Nanobody variants against a DUF2188 domain-containing protein

The target is a DUF2188 domain-containing protein from Bacteroidota, and the sequence used here may be one domain of it. The site is a helical surface where nonpolar side chains and threonines lie among glutamates and lysines.

Target sequence: MPWYNGDYPPSYKNQPKYLRDKATEIANEVLKTTGNEGEAIATGLKQARKHFEHHPEEIPKNEK

Starting nanobody (VHH): EVQLVESGGGLVQPGGSLTLSCAASGSISGFNTMAWYRQAPGKKRELVAGILFGTITKYMDSVKGRFTISRDNAKNSVYLQMNSLRAEDTAVYYCAAGNPYSVLDEEAYDYWGQGTLVTVSS

The predicted pose of the binder on its target:
Amino acid sequence: MPWYNGDYPPSYKNQPKYLRDKATEIANEVLKTTGNEGEAIATGLKQARKHFEHHPEEIPKNEK
Amino acid sequence: EVQLVESGGGLVQPGGSLTLSCAASGSISGFNTMAWYRQAPGKKRELVAGILFGTITKYMDSVKGRFTISRDNAKNSVYLQMNSLRAEDTAVYYCAAGNPYSVLDEEAYDYWGQGTLVTVSS
């Protein structure tokens, strides 16, 4: 089911918070779209990384 | 500003096929989500099919197995192949684009076409 209220897929636990948050946002939308949790988790992380590659200014300065 | 123009609508007999096209006036490569909606007379507009990240698709239950959404970034176009058409498919079909990540959130689409009429005669 969707990950809300600060929750996230367990496989994201070691990702920086900014990346984990974006990946979870995307994963929730993919999960709502397809109902496929594995696809949602994988797509969420992939697309979040792509987002920050193109928008590095959105990375918090106090994150690694 | 992107403009979306649908084409390919028309009159078709039950069991027939149509291909709808949605041509964009600008590049669609930056849009994560595109969709087809339809509105029959007296009904709310409803999602027919959506495509996210160019590969992830969603169909309403009544069209699964009959309709296929596809996207061609090189042609700045989105398509809806409609097979095994039924009278209940009669509606004006709209192309939508610009929703960041949500196929299902109708209010989040920034751009809408004017629609193309599909009539399936009984």
């Amino acid at each position: 089911m969707p990950w809300y209220n600060g929750d996230y897929p367990p496989s994201y636990k070691n990702q920086p918070k900014y990346l984990r948050d974006k990946a979870t946002e995307i994963a929730n939308e993919v999960l709502k779209t397809t109902g496929n949790e594995g696809e949602a988790i994988a797509t969420g992380l992939k697309q979040a990384r792509k987002h920050f590659e193109h928008h590095p200014e959105e990375i918090p300065k106090n994150e690694k | 500003e992107v403009q979306l123009v649908e084409s390919g609508g028309g009159l078709v007999q039950p069991g027939g096929s149509l291909t709808l096209s949605c041509a964009a006036s600008g590049s669609i490569s930056g849009f994560n989500t595109m969709a087809w909606y339809r509105q029959a007379p007296g009904k709310k507009r409803e999602l027919v099919a959506g495509i996210l990240f160019g590969t992830i698709t969603k169909y309403m239950d009544s069209v699964k197995g009959r309709f296929t959404i596809s996207r061609d970034n090189a042609k700045n176009s989105v398509y809806l192949q409609m097979n095994s058409l039924r009278a209940e498919d009669t509606a004006v079909y709209y192309c939508a684009a610009g929703n960041p990540y949500s196929v299902l959130d109708e209010e989040a689409y920034d751009y809408w076409g004017q629609g193309t009429l599909v009539t399936v005669s009984s």

Residues are numbered sequentially along each chain, not by an antibody scheme. In the starting binder's CDR2 loop, Phe53, Ile56 and Lys58 meet the target, with Lys58 resting on target Thr33. The CDR3 loop contributes Tyr101, Ser102, Val103 and Leu104, the last lying against target Lys32. Every structure and every effect on binding described here is computed, not measured. Each candidate makes one replacement in the current lead, which at first is the starting nanobody.

1. Binder Tyr101 in CDR3 lies against target Glu25, Ile26 and Glu29. What happens when Tyr101Gly removes its side chain? Prediction: Binding is greatly diminished, and the starting design remains the current lead. The candidate cannot be placed on the target with confidence. The ring probably supplies essential packing, and glycine may also loosen the loop.

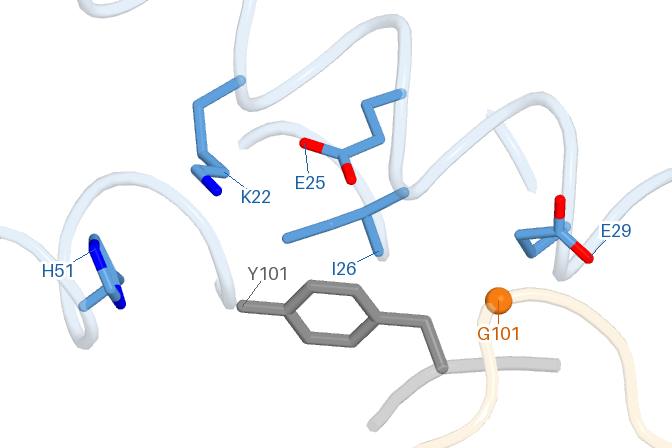
Tyr101Gly laid onto the earlier design's pose, with the old side chain gray, the new residue orange, and target Lys22, Glu25, Ile26, Glu29 and His51 blue. In every panel, a dashed line is a polar contact in that particular model; the text goes by what most predictions agree on, which may be fewer bonds.

2. In CDR2, binder Ile56 touches target Val30 and Thr43. How does the much larger side chain of Ile56Trp fare there? Prediction: The replacement is expected to diminish binding sharply and is dropped. No reliable bound arrangement emerges, which suggests that the rigid double ring is too bulky for this spot.

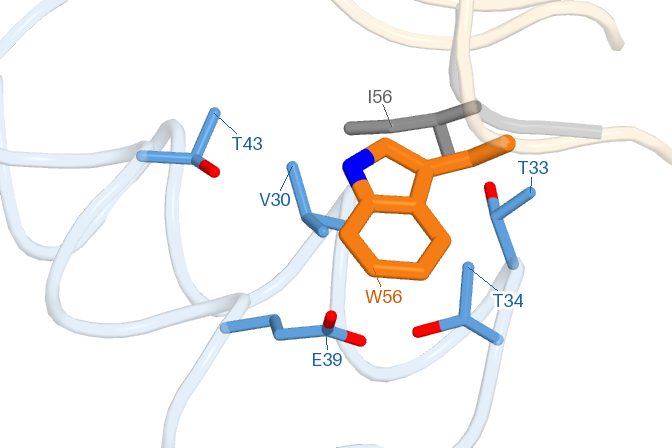
Ile56Trp with target Val30, Thr33, Thr34, Glu39 and Thr43.

3. Binder Ser102 in CDR3 forms a hydrogen bond to target Glu29. What does a positive charge, Ser102Arg, do beside this acid? Prediction: It diminishes binding, so serine stays. Arginine makes salt bridges to target Glu25 and Glu29 and leans on the latter, while binder Ile56 gains target Glu39. These contacts do not explain the loss, although ordering a long side chain and stripping water from its charge may cost more than the bridges return.

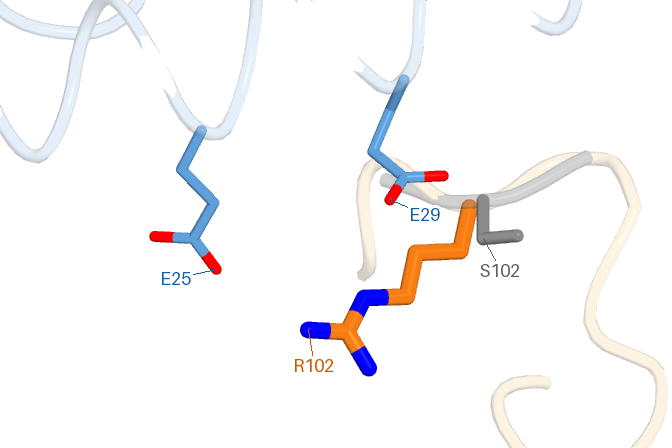
Ser102Arg with target Glu25 and Glu29.

4. The ring of binder Phe53 in CDR2 sits against target Ile26, Thr43 and Gln47. What follows when Phe53Ser makes this position small and polar? Prediction: Modelled binding falls steeply, and the candidate is set aside. Its position on the target becomes uncertain, probably because serine cannot cover the surface that the ring buries.

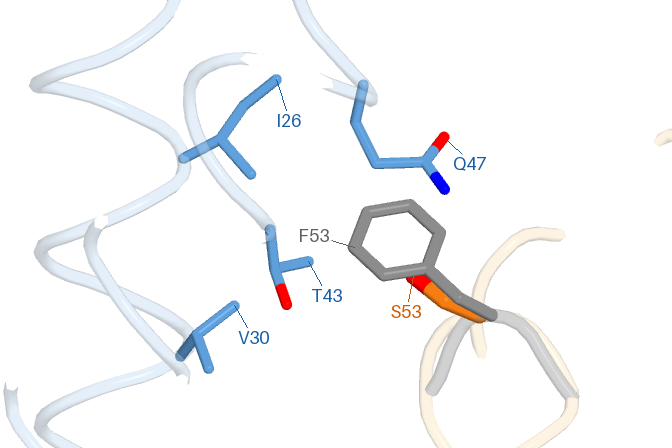
Phe53Ser laid onto the earlier design's pose, with target Ile26, Val30, Thr43 and Gln47.

5. Next along CDR2, binder Gly54 has no consistent contact with the target. Does Gly54Glu make a difference? Prediction: This replacement is predicted to boost binding, and the candidate becomes the current lead. The glutamate finds no lasting partner on the target either. Elsewhere, binder Leu52 now meets target Val30, and binder Ser102 loses its hydrogen bond to target Glu29. The benefit may be indirect, with a less flexible residue settling the shape of the loop.

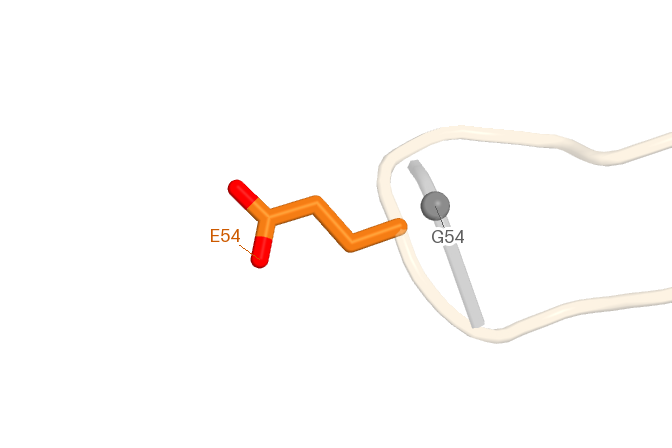
Gly54Glu, with no target residue close enough to be drawn.

6. Binder Ser102 now only grazes target Glu29. What comes of giving it a polar ring through Ser102His? Prediction: Binding is strongly diminished, and the current lead stands. Histidine both rests on Glu29 and hydrogen-bonds to it, and binder Ile56 picks up target Glu39, so the contacts again fail to account for the result. Taken with arginine, this suggests that the position suits a small residue.

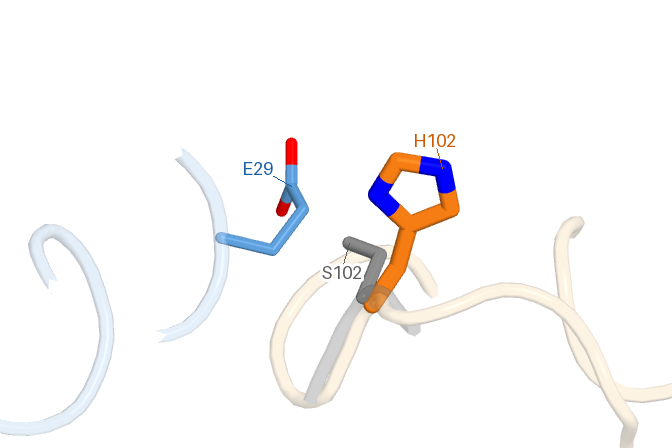
Ser102His with target Glu29.

7. Binder Phe53 still spans target Ile26, Thr43 and Gln47. How does Phe53Leu, nonpolar but not aromatic, compare? Prediction: Leucine diminishes computed binding by a wide margin and is not kept. Of the ring's partners it retains only Gln47. Binder Ile56 also loses target Thr43, and binder Tyr101 loses target Glu25. The broad phenyl ring seems to help seat both loops.

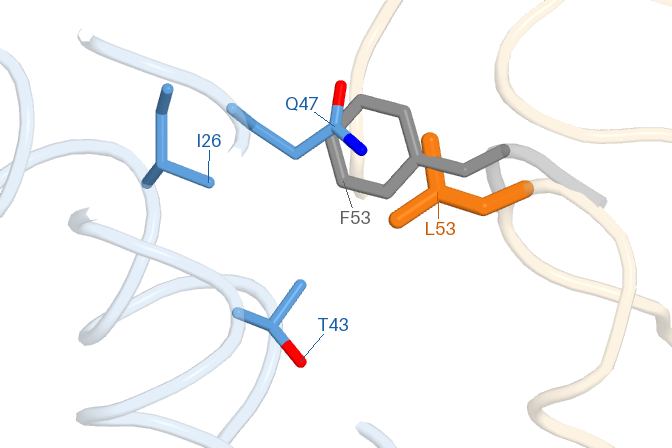
Phe53Leu with target Ile26, Thr43 and Gln47.

8. In the current lead, binder Tyr101 covers target Lys22, Glu25, Ile26 and Glu29. What is the effect of a branched aliphatic side chain, Tyr101Ile? Prediction: A large drop in binding is expected, so tyrosine remains. Isoleucine touches Glu25, Ile26 and Glu29 but misses Lys22, and binder Ile56 comes away from target Thr43. It probably lacks the reach and flat face that let tyrosine lie along the helix.

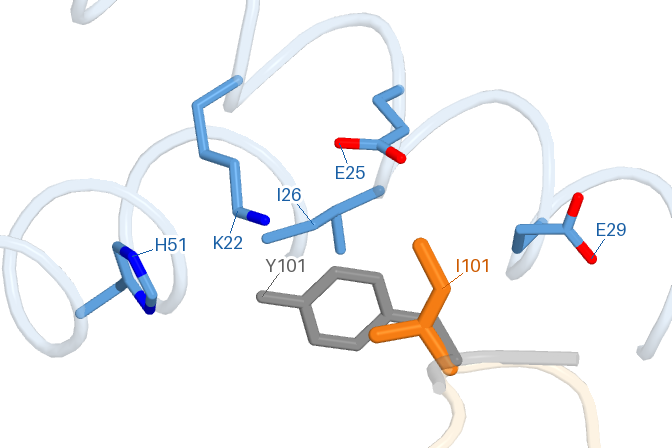
Tyr101Ile with target Lys22, Glu25, Ile26, Glu29 and His51.

9. Binder Val103 in CDR3 rests on target Thr33. Does the extra carbon of Val103Leu matter? Prediction: Binding is essentially unchanged, and the current lead keeps valine. Leucine only brushes Thr33. Binder Ser102 regains its hydrogen bond to target Glu29, while binder Leu52 loses target Val30. These shifts may offset one another, and either aliphatic residue appears acceptable.

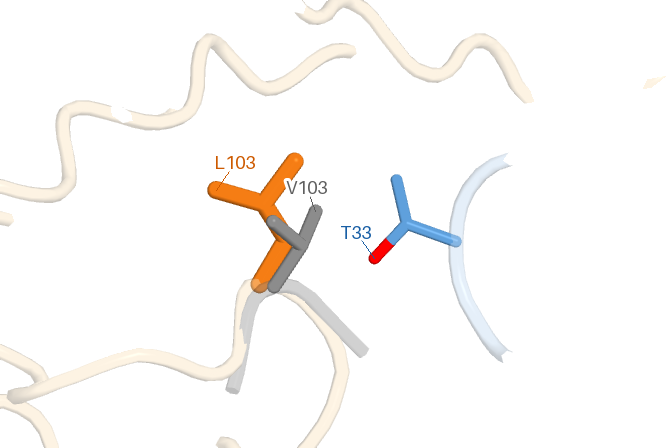
Val103Leu with target Thr33.

10. With Glu54 in the binder, Ile56 contacts target Val30, Thr33 and Thr43. How does Ile56Trp behave in this setting? Prediction: Once more it greatly diminishes binding and is discarded. The complex again has no dependable arrangement. The same result in two backgrounds points to a poor fit of tryptophan itself.

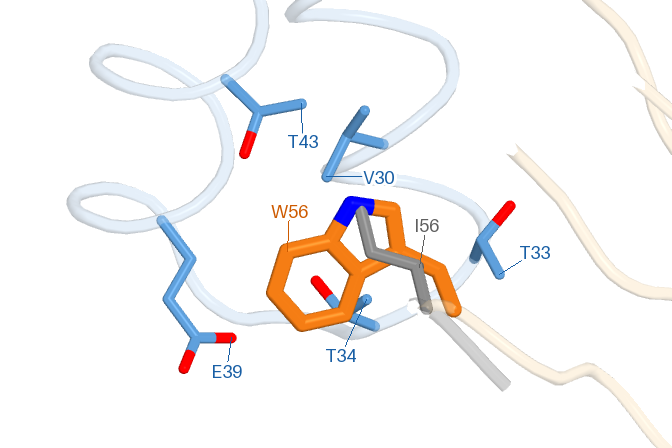
Ile56Trp with target Val30, Thr33, Thr34, Glu39 and Thr43.

11. What about a single ring, Ile56Phe, where the binder's isoleucine meets target Val30, Thr33 and Thr43? Prediction: Binding is diminished, though less than with tryptophan, and isoleucine stays. Phenylalanine keeps Val30 and Thr43 but trades Thr33 for target Thr34 and Glu39, and binder Ser102 recovers its hydrogen bond to target Glu29. A wider reach need not mean a better fit, and the trend suggests a growing penalty for bulk.

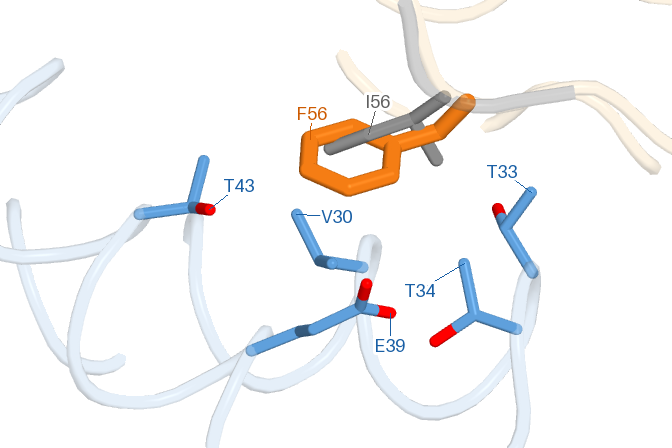
Ile56Phe with target Val30, Thr33, Thr34, Glu39 and Thr43.

12. Binder Asn99 in CDR3 makes no persistent contact with the target. What does adding a positive charge through Asn99Lys do? Prediction: It boosts modelled binding, and Lys99 joins Glu54 in the current lead. Lysine makes no regular contact either, so direct interactions offer no explanation. Longer-range attraction to the site's glutamates is one possibility, and an effect on loop shape is another.

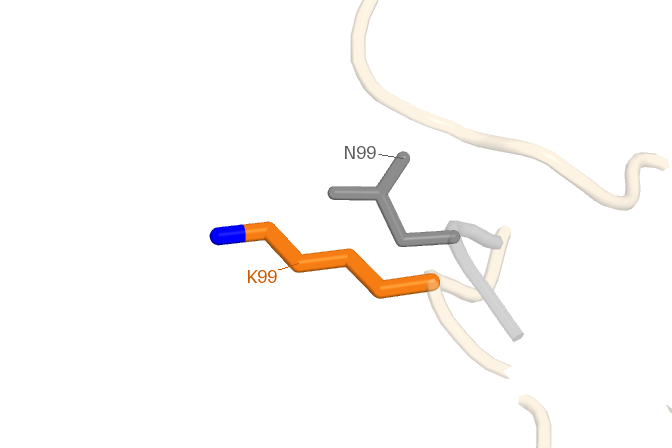
Asn99Lys, with no target residue near enough to appear.

13. Back at binder Val103, which lies on target Thr33, what happens with the polar amide of Val103Asn? Prediction: The candidate is expected to bind far more weakly and is left behind. It has no trustworthy placement on the target. Since leucine is tolerated, nonpolar character probably matters more than exact size, as an amide is costly to bury without hydrogen-bond partners.

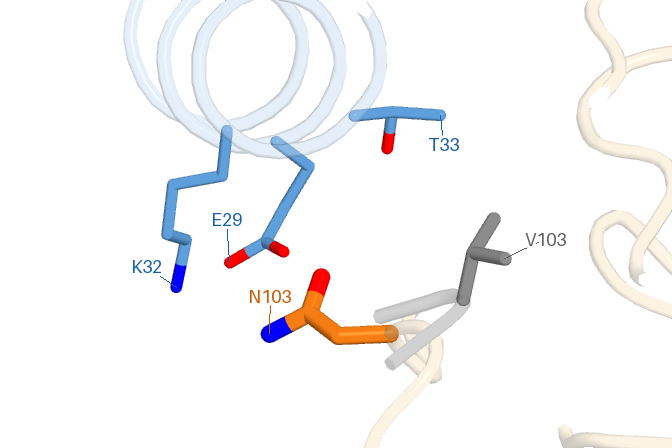
Val103Asn laid onto the earlier design's pose, with target Glu29, Lys32 and Thr33.

14. Binder Tyr101 continues to lie across target Lys22, Glu25, Ile26 and Glu29. How does a larger aromatic, Tyr101Trp, perform? Prediction: Tryptophan severely diminishes binding, and tyrosine is retained. The new ring touches the very same residues, so lost partners are not the cause. Tyrosine's particular shape, or its hydroxyl among these charged side chains, may be what counts.

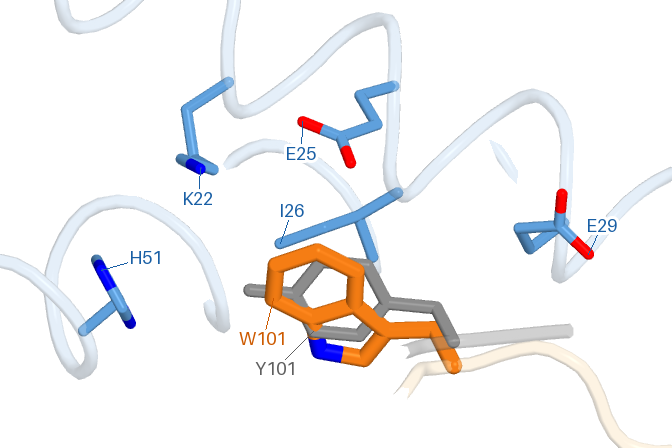
Tyr101Trp with target Lys22, Glu25, Ile26, Glu29 and His51.

15. Binder Pro100, just before that tyrosine in CDR3, has no stable contact with the target. What results when Pro100Ser frees its backbone? Prediction: Binding gets a boost, and Ser100 is carried forward with Glu54 and Lys99. Serine does not engage the target consistently either, but binder Ile56 exchanges target Thr43 for Glu39. Removing proline's constraint may let the nanobody sit a little differently, although the contacts do not establish the cause.

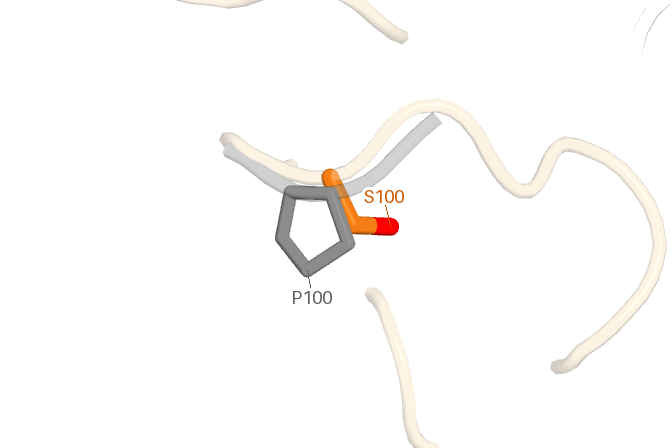
Pro100Ser, with no target residue close enough to be shown.

16. Target Gln47, which binder Phe53 touches along with Ile26 and Thr43, can form hydrogen bonds. What if Phe53Asn places an amide beside it? Prediction: Computed binding is much diminished, and the current lead holds. Asparagine sits against Gln47 and does hydrogen-bond to it, but gives up Ile26 and Thr43. Binder Leu52 also loses target Val30, and binder Tyr101 loses target Lys22 and Glu25. The polar link apparently cannot make up for the ring's packing.

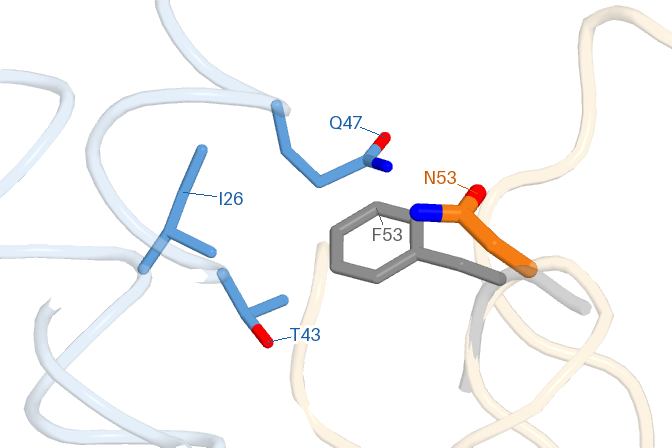
Phe53Asn with target Ile26, Thr43 and Gln47.

17. Binder Ile56 now lies against target Val30, Thr33 and Glu39. How does the short, acidic side chain of Ile56Asp fare? Prediction: It is expected to diminish binding heavily and is not adopted. Aspartate rests only on target Thr34 and brings its negative charge close to Glu39. Repulsion and the loss of nonpolar contact with Val30 probably both contribute.

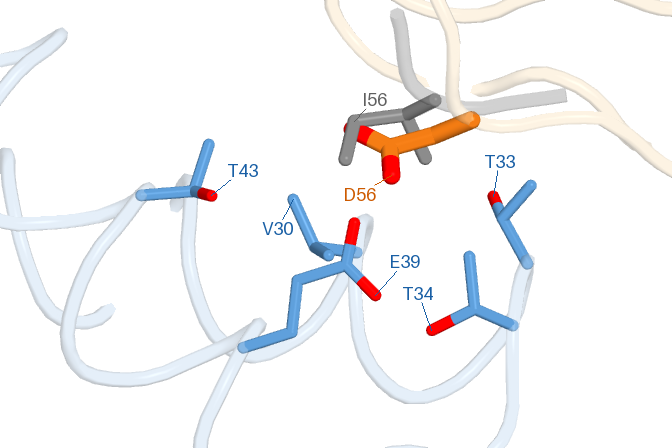
Ile56Asp with target Val30, Thr33, Thr34, Glu39 and Thr43.

The best design of the series is candidate 15, which carries Gly54Glu + Asn99Lys + Pro100Ser. Together these replacements are predicted to boost binding greatly over the start, and the interface is modelled with confidence.

Final sequence: EVQLVESGGGLVQPGGSLTLSCAASGSISGFNTMAWYRQAPGKKRELVAGILFETITKYMDSVKGRFTISRDNAKNSVYLQMNSLRAEDTAVYYCAAGKSYSVLDEEAYDYWGQGTLVTVSS

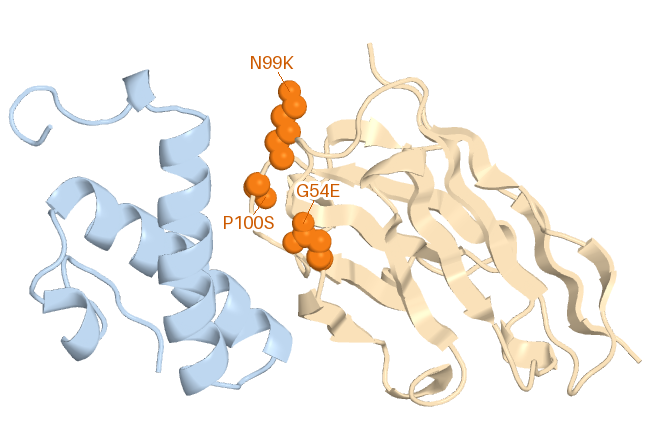
The whole final complex, with the target pale blue, the binder pale orange, and the side chains that differ from the start as orange spheres.

What, then, does this target want from a binder? The predictions favor closely fitted aromatic and aliphatic side chains against its helices. Binder Phe53 covers target Ile26, Thr43 and Gln47, and binder Tyr101 covers target Lys22, Glu25, Ile26 and Glu29. Neither tolerates any replacement tried, even a chemically similar one. Binder position 56 suits a medium-sized nonpolar residue, isoleucine, against target Val30, Thr33 and Glu39, while position 103 accepts valine or leucine beside target Thr33. Binder Leu52 on target Val30 and binder Lys58 on target Thr33 complete the interface.

The predictions also favor Glu54, Lys99 and Ser100 in the binder, loop residues that appear to help indirectly. They argue against aromatic bulk or negative charge at position 56, a polar amide at 103, and arginine or histidine in place of the small Ser102. At this site, a new hydrogen bond or salt bridge does not by itself signal stronger predicted binding, and the gains come from keeping the main packing residues while changing their neighbors.